Designing a helical minibinder against ribosomal protein L23

Our target is the 50S ribosomal protein L23: MNPYIIRKPVITEKSLLLAQTQNKYIFEVDKLANKDQIKDAIQEFFSVEVKNVNTIRRNRTTKRTGKKRTVTVVPQVKKAIVQLKEGHKIEMFDFNPNEGK

Our starting binder has 84 residues: GEEEEEEEVERLLAQVRRKFRKTLRYFRRRREKFLRKMREAGEPPEELERLRRYFRRMAESWIEQIFEVAERRLRRMLRRRRRQ

The predicted pose of the binder on its target:
């Protein structure tokens, strides 16, 4: 059991909408984790069944600024889009700030 | 009018408060379940404390992100009140 694969949820207005409309949830995950490891971690952490996992790698470039030629390394972030089977949901994404009339 | 806007703000704040209580309770229950498993497996105290810190950081991150979403919603509501 390795819960530390899940680094944190990604909660934005867009990610909350995805959860509500498509049952898809976005997490930051360990950059070394594969899809099977992510699936197992989510299923155990939240006690849900996962239908599909897609991963997104974001290669951060080094920045060179000014005449000092200082190099700033921006950490690489790996995100996972986790789709749950019907009838399963993750409560931490159940928030609708745009509740309508 | 102003009364309708105040009611909308209050509904948002009530939703945020309700969500905080539910989510914190959820994280607490998950943390305790994992801690029980680790104790039954004989894990040392250092690993139990590591798991507690992990859940704390997770909850804090969730709280910060929810606040940011609610704050942006509130700012949009306040901008709608402005007249040219």
């Amino acid at each position: 059991m390795n819960p530390y694969i899940i680094r944190k949820p990604v909660i934005t207005e867009k990610s909350l909408l995805l959860a509500q409309t498509q049952n898809k949830y976005i997490f930051e995950v360990d950059k070394l984790a594969n899809k099977d490891q992510i699936k197992d971690a989510i299923q155990e952490f939240f006690s849900v069944e996962v239908k599909n996992v897609n991963t997104i790698r974001r290669n951060r470039t080094t920045k060179r600024t000014g005449k000092k030629r200082t190099v700033t390394v921006v950490p690489q972030v790996k995100k996972a889009i986790v789709q749950l089977k019907e009838g399963h949901k993750i409560e931490m994404f159940d928030f609708n700030p745009n509740e309508g009339k | 009018g102003e009364e309708e806007e105040e009611e909308e703000v209050e509904r948002l704040l009530a939703q945020v408060r309700r969500k905080f209580r539910k989510t914190l309770r959820y994280f607490r229950r998950r943390r305790e379940k994992f801690l029980r498993k680790m104790r039954e497996a004989g894990e040392p105290p250092e690993e139990l404390e590591r798991l507690r810190r992990y859940f704390r950081r997770m909850a804090e991150s969730w709280i910060e992100q929810i606040f940011e979403v609610a704050e942006r919603r509130l700012r949009r509501m306040l901008r709608r009140r402005r007249r040219q």

Let's look at the site. At one end, target P3, Y4 and I6 lie near E44, F45 and F46. Target K8 through I11 cross the middle, and beyond M92 a loop presents F95 and P97. The binder lays two helices across this surface. Every structure and outcome you will meet is computed by a model, and none is measured. Each trial alters the best binder so far, which I call the working design, and substitutions always refer to the binder.

We begin with M58Q, in the second helix, where methionine rests against target I6, K8, P9 and F45. The variant shows a large loss of predicted affinity. No reliable bound structure emerges, so we can only infer that a polar amide suits this greasy patch poorly.

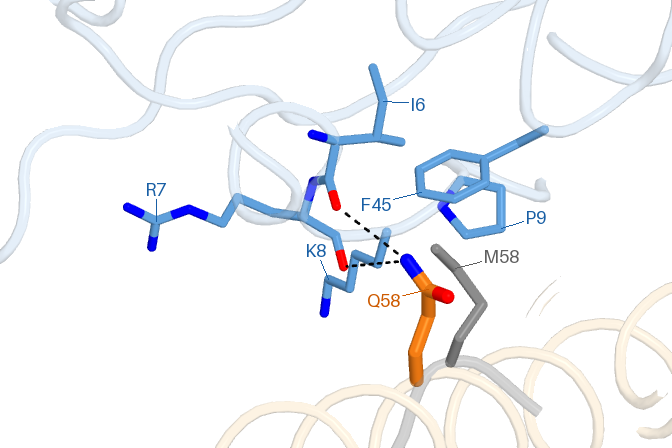
M58Q near target I6, K8, P9 and F45, with the old side chain gray, the new one orange and target residues blue. Only one of the repeated predictions is pictured each time, with dashes for its possible hydrogen bonds; the text goes by what most predictions agree on, which may be fewer bonds.

Trial 2 is E47P, at a second-helix glutamate that only grazes target Y4. The substitution is predicted to disfavor binding. Proline grazes the same tyrosine, so the contacts explain little; perhaps its rigid backbone disturbs the helix.

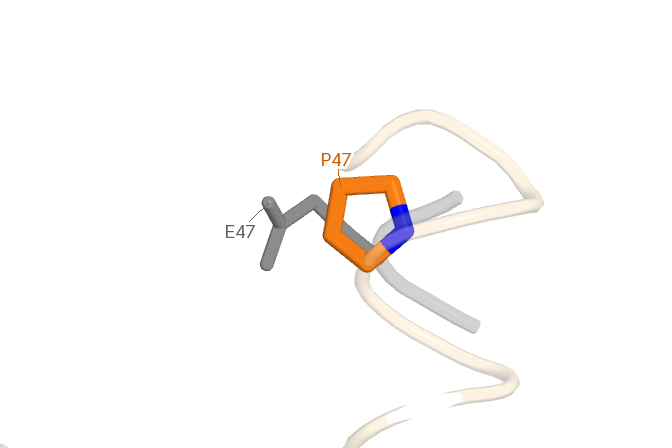
E47P, with no target residue close enough to be drawn.

Trial 3 takes us to the first helix with Q15F+K19G. The glutamine touches target F95, while the lysine lies against target M92, D94 and F95 and hydrogen bonds to the backbone of E91 and D94. In this mutant, predicted binding is roughly preserved. Phenylalanine spreads over target L16, F95, N96 and P97, possibly offsetting the contacts that glycine gives up. We keep the starting design.

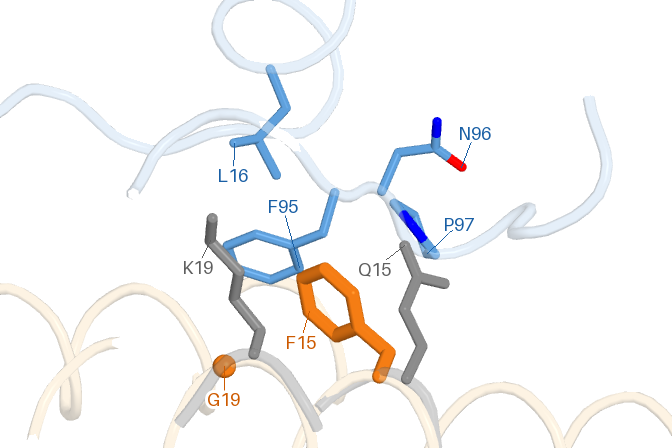
Q15F+K19G near target L16, F95, N96 and P97, with the old binder laid onto the new pose.

Trial 4 is Q65R. This second-helix glutamine hydrogen bonds to the backbone of target P9 and I11 and leans on I11. If the binder takes on arginine here, its engagement is expected to be severely impaired. The model cannot place it with confidence. Arginine is longer and cannot accept a hydrogen bond as an amide can, which may spoil the pairing.

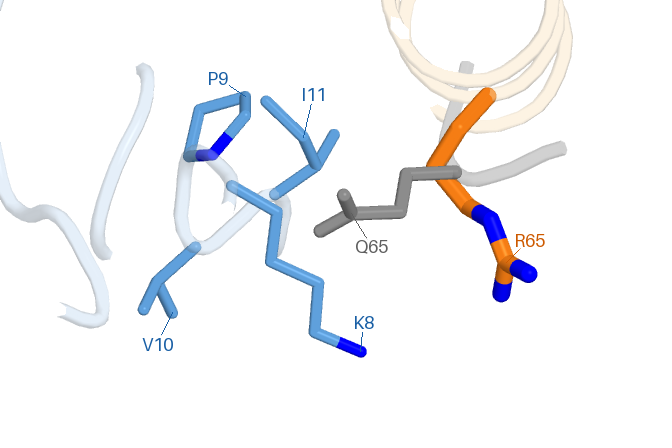
Q65R beside target K8, P9, V10 and I11.

Trial 5, Q65A+I66V, changes that same glutamine and its neighbor, which touches target I11 and F95. Computed engagement is greatly reduced relative to the working design. Both smaller residues still reach target I11, but alanine loses the backbone bonds and valine loses target F95. Either loss could matter.

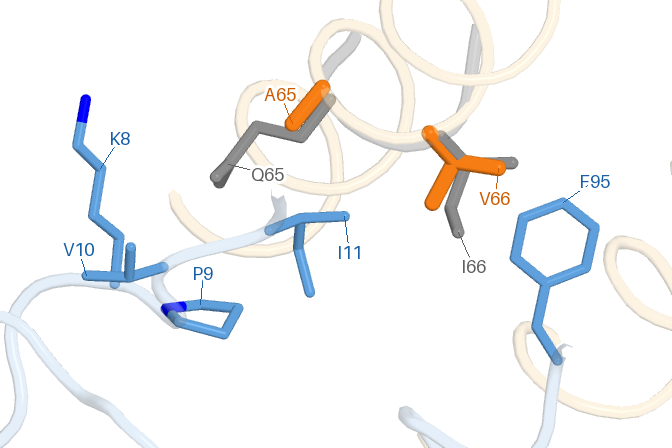
Q65A+I66V near target P9, I11 and F95.

Trial 6 spans both helices with L12A+R30K+L51V+V69S. The leucines touch target P97 and Y4 respectively, the arginine bonds to target E44, F45 and S47, and the valine meets target I11 and T12. With these in place, the binder is predicted to bind far worse. There is no trustworthy pose to inspect. Trimming several hydrophobic side chains may be costly, but we cannot single one out.

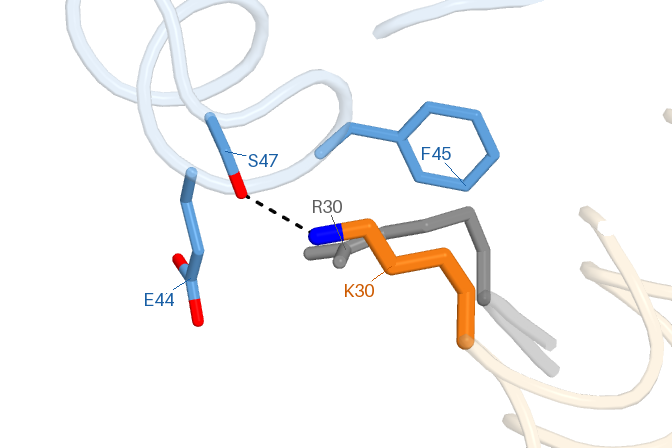
R30K beside target E44, F45 and S47.

Trial 7 is Q65L, again replacing the amide that bonds to target P9 and I11. Predicted affinity falls steeply. Leucine still touches target I11 but has no polar group to offer its backbone. With arginine, alanine and leucine all faring badly, the likely requirement is glutamine's particular hydrogen bonding.

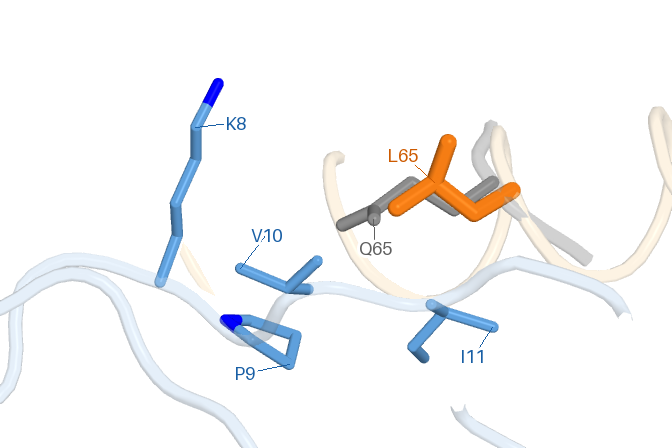
Q65L beside target K8, P9, V10 and I11.

Trial 8 is F55K+S61D+W62F+R72Y, all in the second helix. The phenylalanine meets target F45, the serine meets target K8, and the arginine brushes target E13. The tryptophan covers target P9, I11 and M92 and bonds to the M92 backbone. The combination strongly disfavors modelled binding. Binder D61 keeps its partner, F62 covers similar ground without the bond, and Y72 settles against target E13. Binder K55 scarcely reaches target F45, making a charge at this hydrophobic spot one suspect.

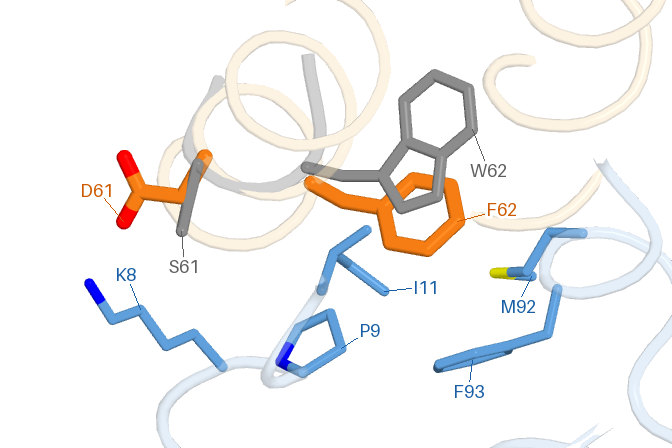
W62F+S61D near target K8, P9, I11, M92 and F93.

Trial 9 is Y54A. This second-helix tyrosine sits against target P3, Y4 and F45 and bonds to the backbone of P3 and I6. The mutant's predicted binding is greatly diminished. Alanine only skims target Y4. Ring and hydroxyl disappear together, so this trial cannot tell us which matters.

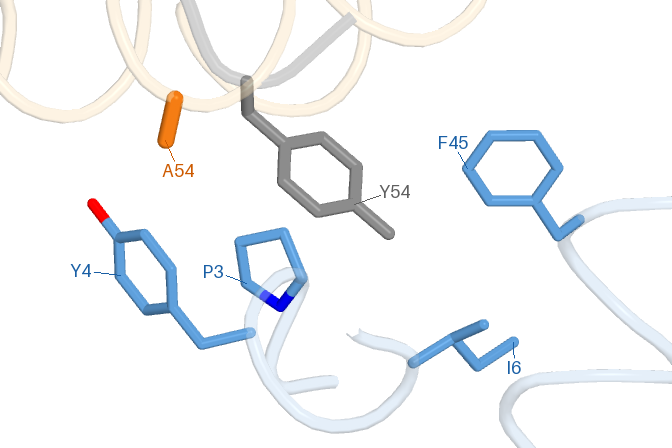
Y54A among target P3, Y4, I6 and F45.

Trial 10 is Q15R+F27Y+L51F+F55L. In order, the old residues touch target F95, F45 with M92, Y4, and F45. With this set, we expect engagement to be impaired. Binder R15 leaves target F95, and binder Y27 trades target F45 for F46. Binder F51 adds target P3 and a backbone-mediated bond with Y4, while binder L55 stays on target F45. The lost packing may outweigh the gains.

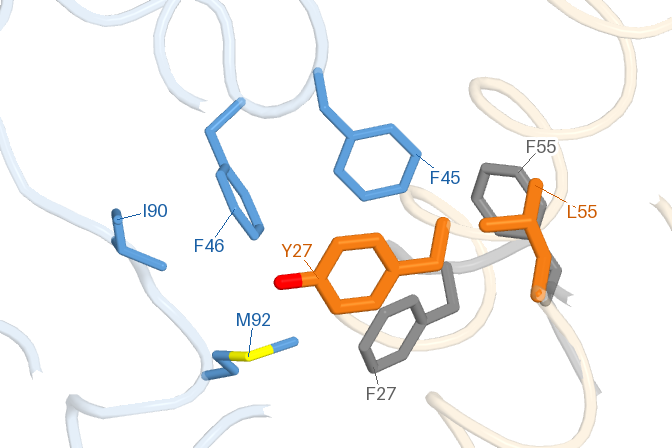
F27Y+F55L near target F45, F46, I90 and M92.

Trial 11 is R73N, late in the second helix, where arginine lies along target P97 and N98 and bonds to N98. The computed effect is reduced engagement. Asparagine touches target P97 and bonds to its backbone, but seems too short to hold N98. Our working design is still the starting sequence.

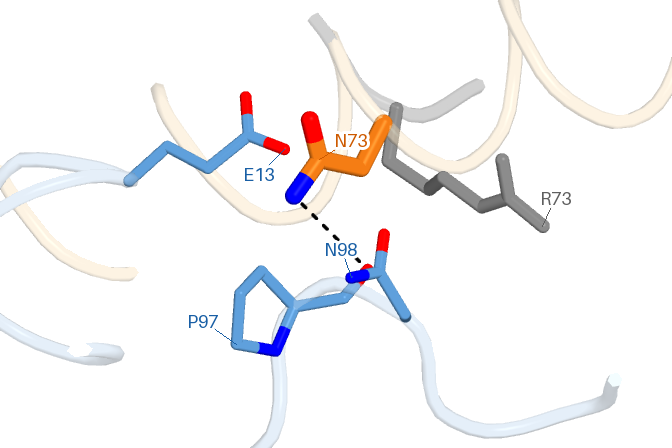
R73N near target E13, P97 and N98.

Trial 12 is R30T. This first-helix arginine bonds to target S47 and the backbone of E44 and F45. With threonine in place, the binder is predicted to bind better, and we carry it forward. Threonine nestles against target F45, while binder Y26 and K33 gain bonds to the backbone of target F45 and E44 respectively. A compact residue may add packing while letting its neighbors take over the polar work.

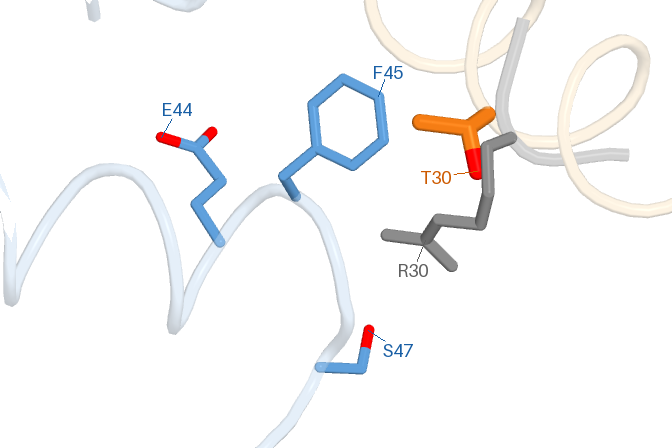
R30T beside target E44, F45 and S47.

Trial 13 is Q15F alone, at the glutamine touching target F95. Predicted affinity is about level. The ring adds target N96 and P97, but binder V16 loses target F95, so contacts may simply be redistributed. We leave it behind.

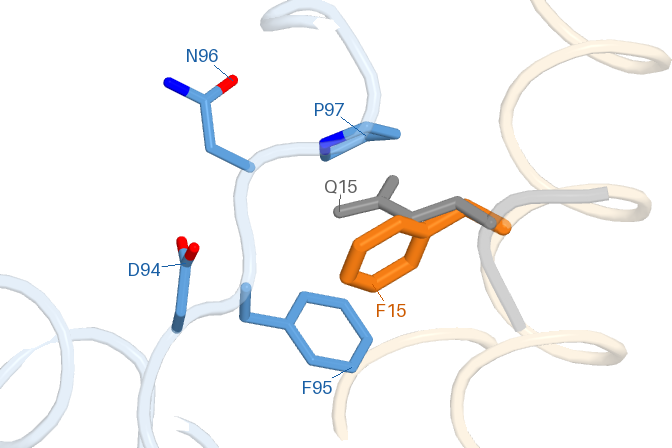
Q15F beside target D94, F95, N96 and P97.

Trial 14 is Q15M+M58Y, where the glutamine touches target F95 and the methionine now touches target I6 and F45. The pair has a roughly neutral influence on predicted binding and is not kept. Binder M15 hardly meets the target, whereas Y58 covers target I6 through P9 and F45 and bonds to the I6 backbone. Position 58 apparently tolerates a ring, which supplies nonpolar surface that glutamine lacks.

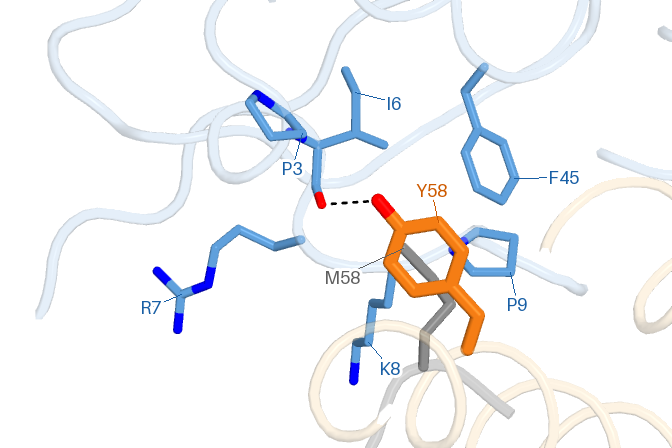
M58Y among target I6, R7, K8, P9 and F45.

Trial 15 is K33R+A70V, one substitution in each helix. The lysine bonds to the backbone of target E44, and the alanine touches target F95. This mutant's predicted binding is enhanced, and it becomes the working design. Arginine extends the backbone bonding to target F45, while valine offers target F95 more hydrophobic surface. Either or both could be responsible.

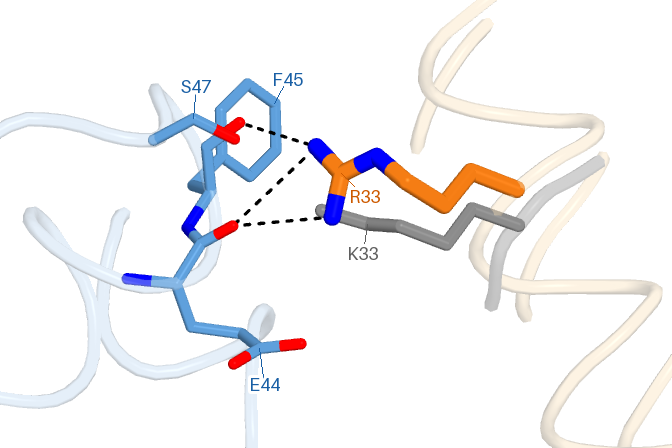
K33R beside target E44, F45 and S47.

Trial 16 is Q15Y+F34V+L51Y+F55M. Binder Q15 contacts target F95 and N96, and binder F34 covers target M1, P3, E44 and F45. Binder L51 and F55 meet target Y4 and F45 respectively. If the binder takes these on, modelled engagement weakens. The tyrosines broaden their contacts and methionine keeps target F45, but valine merely brushes target M1. Losing the ring at 34 is a plausible cause, though it is not isolated.

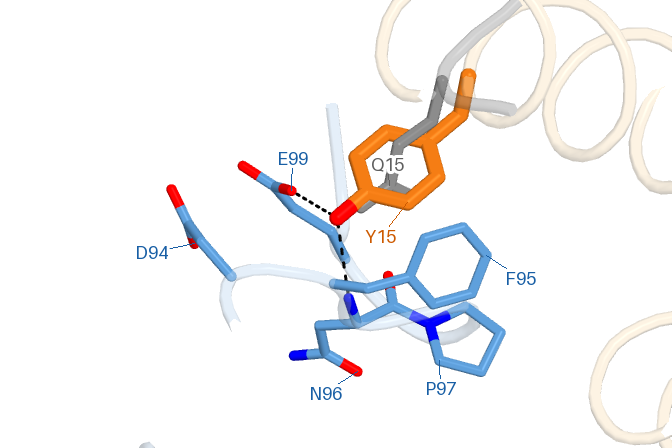
Q15Y near target F95, N96, P97 and E99.

Trial 17 is K19T+F34Y+Y54F+W62F. The phenylalanine covers the patch we just saw. The other three combine packing with bonds to the target backbone: lysine at E91 and D94, tyrosine at P3 and I6, and tryptophan at M92. Computed engagement improves on the working design, so all four go forward. Those hydrogen bonds vanish, yet much of the packing remains. Threonine touches target F95, binder Y34 keeps its patch, binder F54 holds target P3, Y4 and F45, and binder F62 holds target I11 and M92. Binder R76 also gains a bond to target N98. The lost bonds may barely have repaid the cost of stripping water from polar groups, but the contacts do not clearly explain the gain.

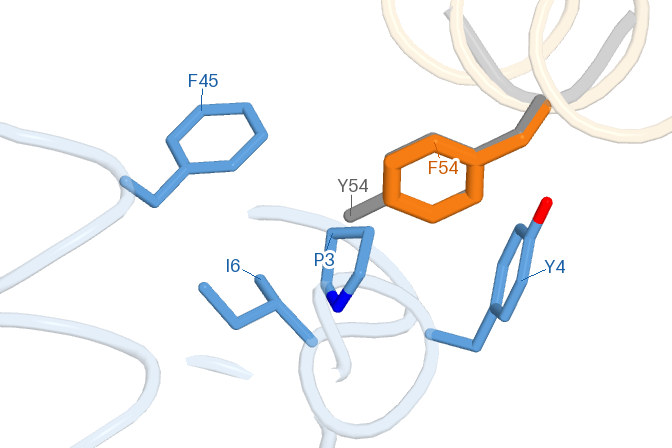
Y54F among target P3, Y4, I6 and F45.

Trial 18 is L51I, at a leucine that touches target Y4 and shares a backbone-mediated bond with it. With isoleucine in place, the binder is predicted to bind about the same. The contacts are unchanged, as seems reasonable for such similar side chains, and we keep leucine.

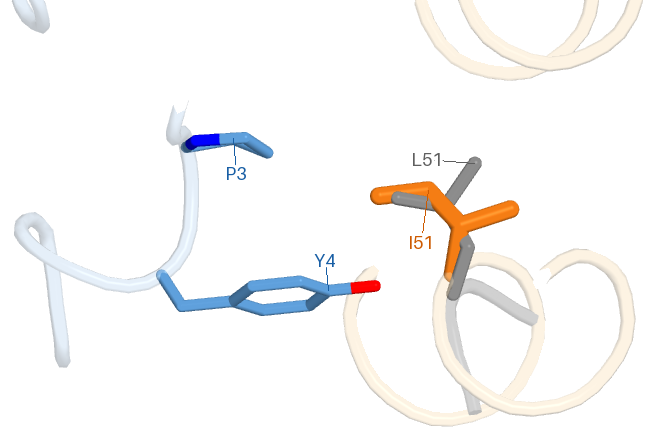
L51I beside target P3 and Y4.

Trial 19 is F54I, replacing the ring that lies against target P3, Y4 and F45. The variant suffers a large loss of predicted affinity. Isoleucine misses target F45, and nearby binder R33, Y34 and K37 each lose a contact. Hydrophobicity alone seems insufficient here; the ring's reach and shape probably matter.

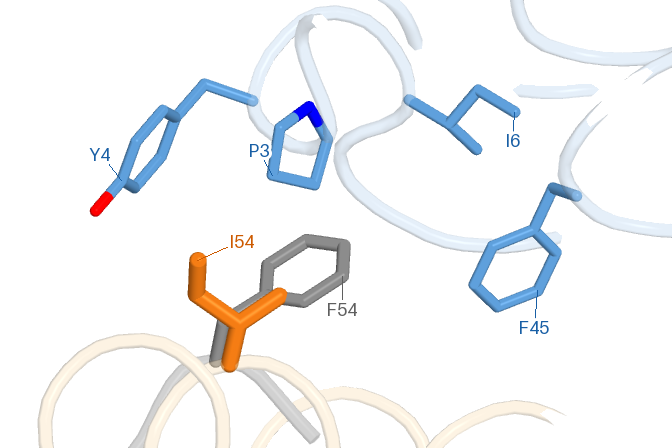
F54I among target P3, Y4, I6 and F45.

The best design overall therefore comes from trial 17 and carries K19T+R30T+K33R+F34Y+Y54F+W62F+A70V. Its interface is confidently modelled, and it is predicted to bind far better than the start.

Here is its sequence: GEEEEEEEVERLLAQVRRTFRKTLRYFRRTRERYLRKMREAGEPPEELERLRRFFRRMAESFIEQIFEVVERRLRRMLRRRRRQ

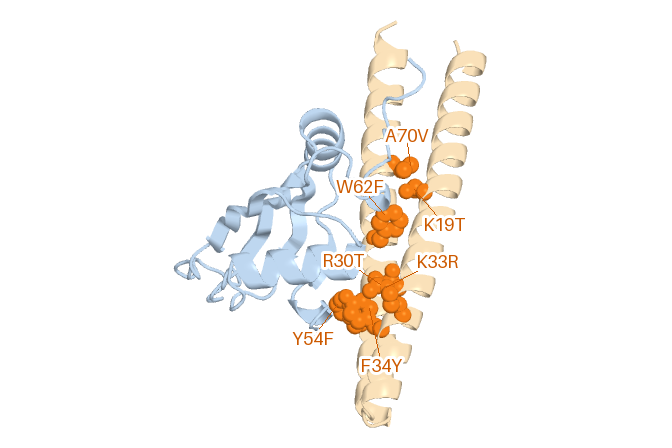
The whole final complex, with the target pale blue, the binder pale orange and side chains that differ from the start as orange spheres.

So what does this target want? The predictions favor a hydrophobic face over target P3, Y4, I6 and F45. On the binder, that means an aromatic ring at 54, a substantial, largely nonpolar residue at 58 and, less certainly, rings at 34 and 55. They favor glutamine at binder 65 to pair with the backbone of target P9 and I11, and arginine at binder 73 to reach target N98. Beside target E44 and F45, they prefer a compact threonine at binder 30. Arginine at binder 33 and valine at 70 are supported as a pair.

Binder position 15 appears more forgiving, 51 accepts leucine or isoleucine, and the hydrogen bonds from 19, 54 and 62 seem dispensable when packing survives. The predictions argue against removing the ring at 54, replacing the amide at 65, putting proline at 47, or bringing strongly polar side chains into the hydrophobic center.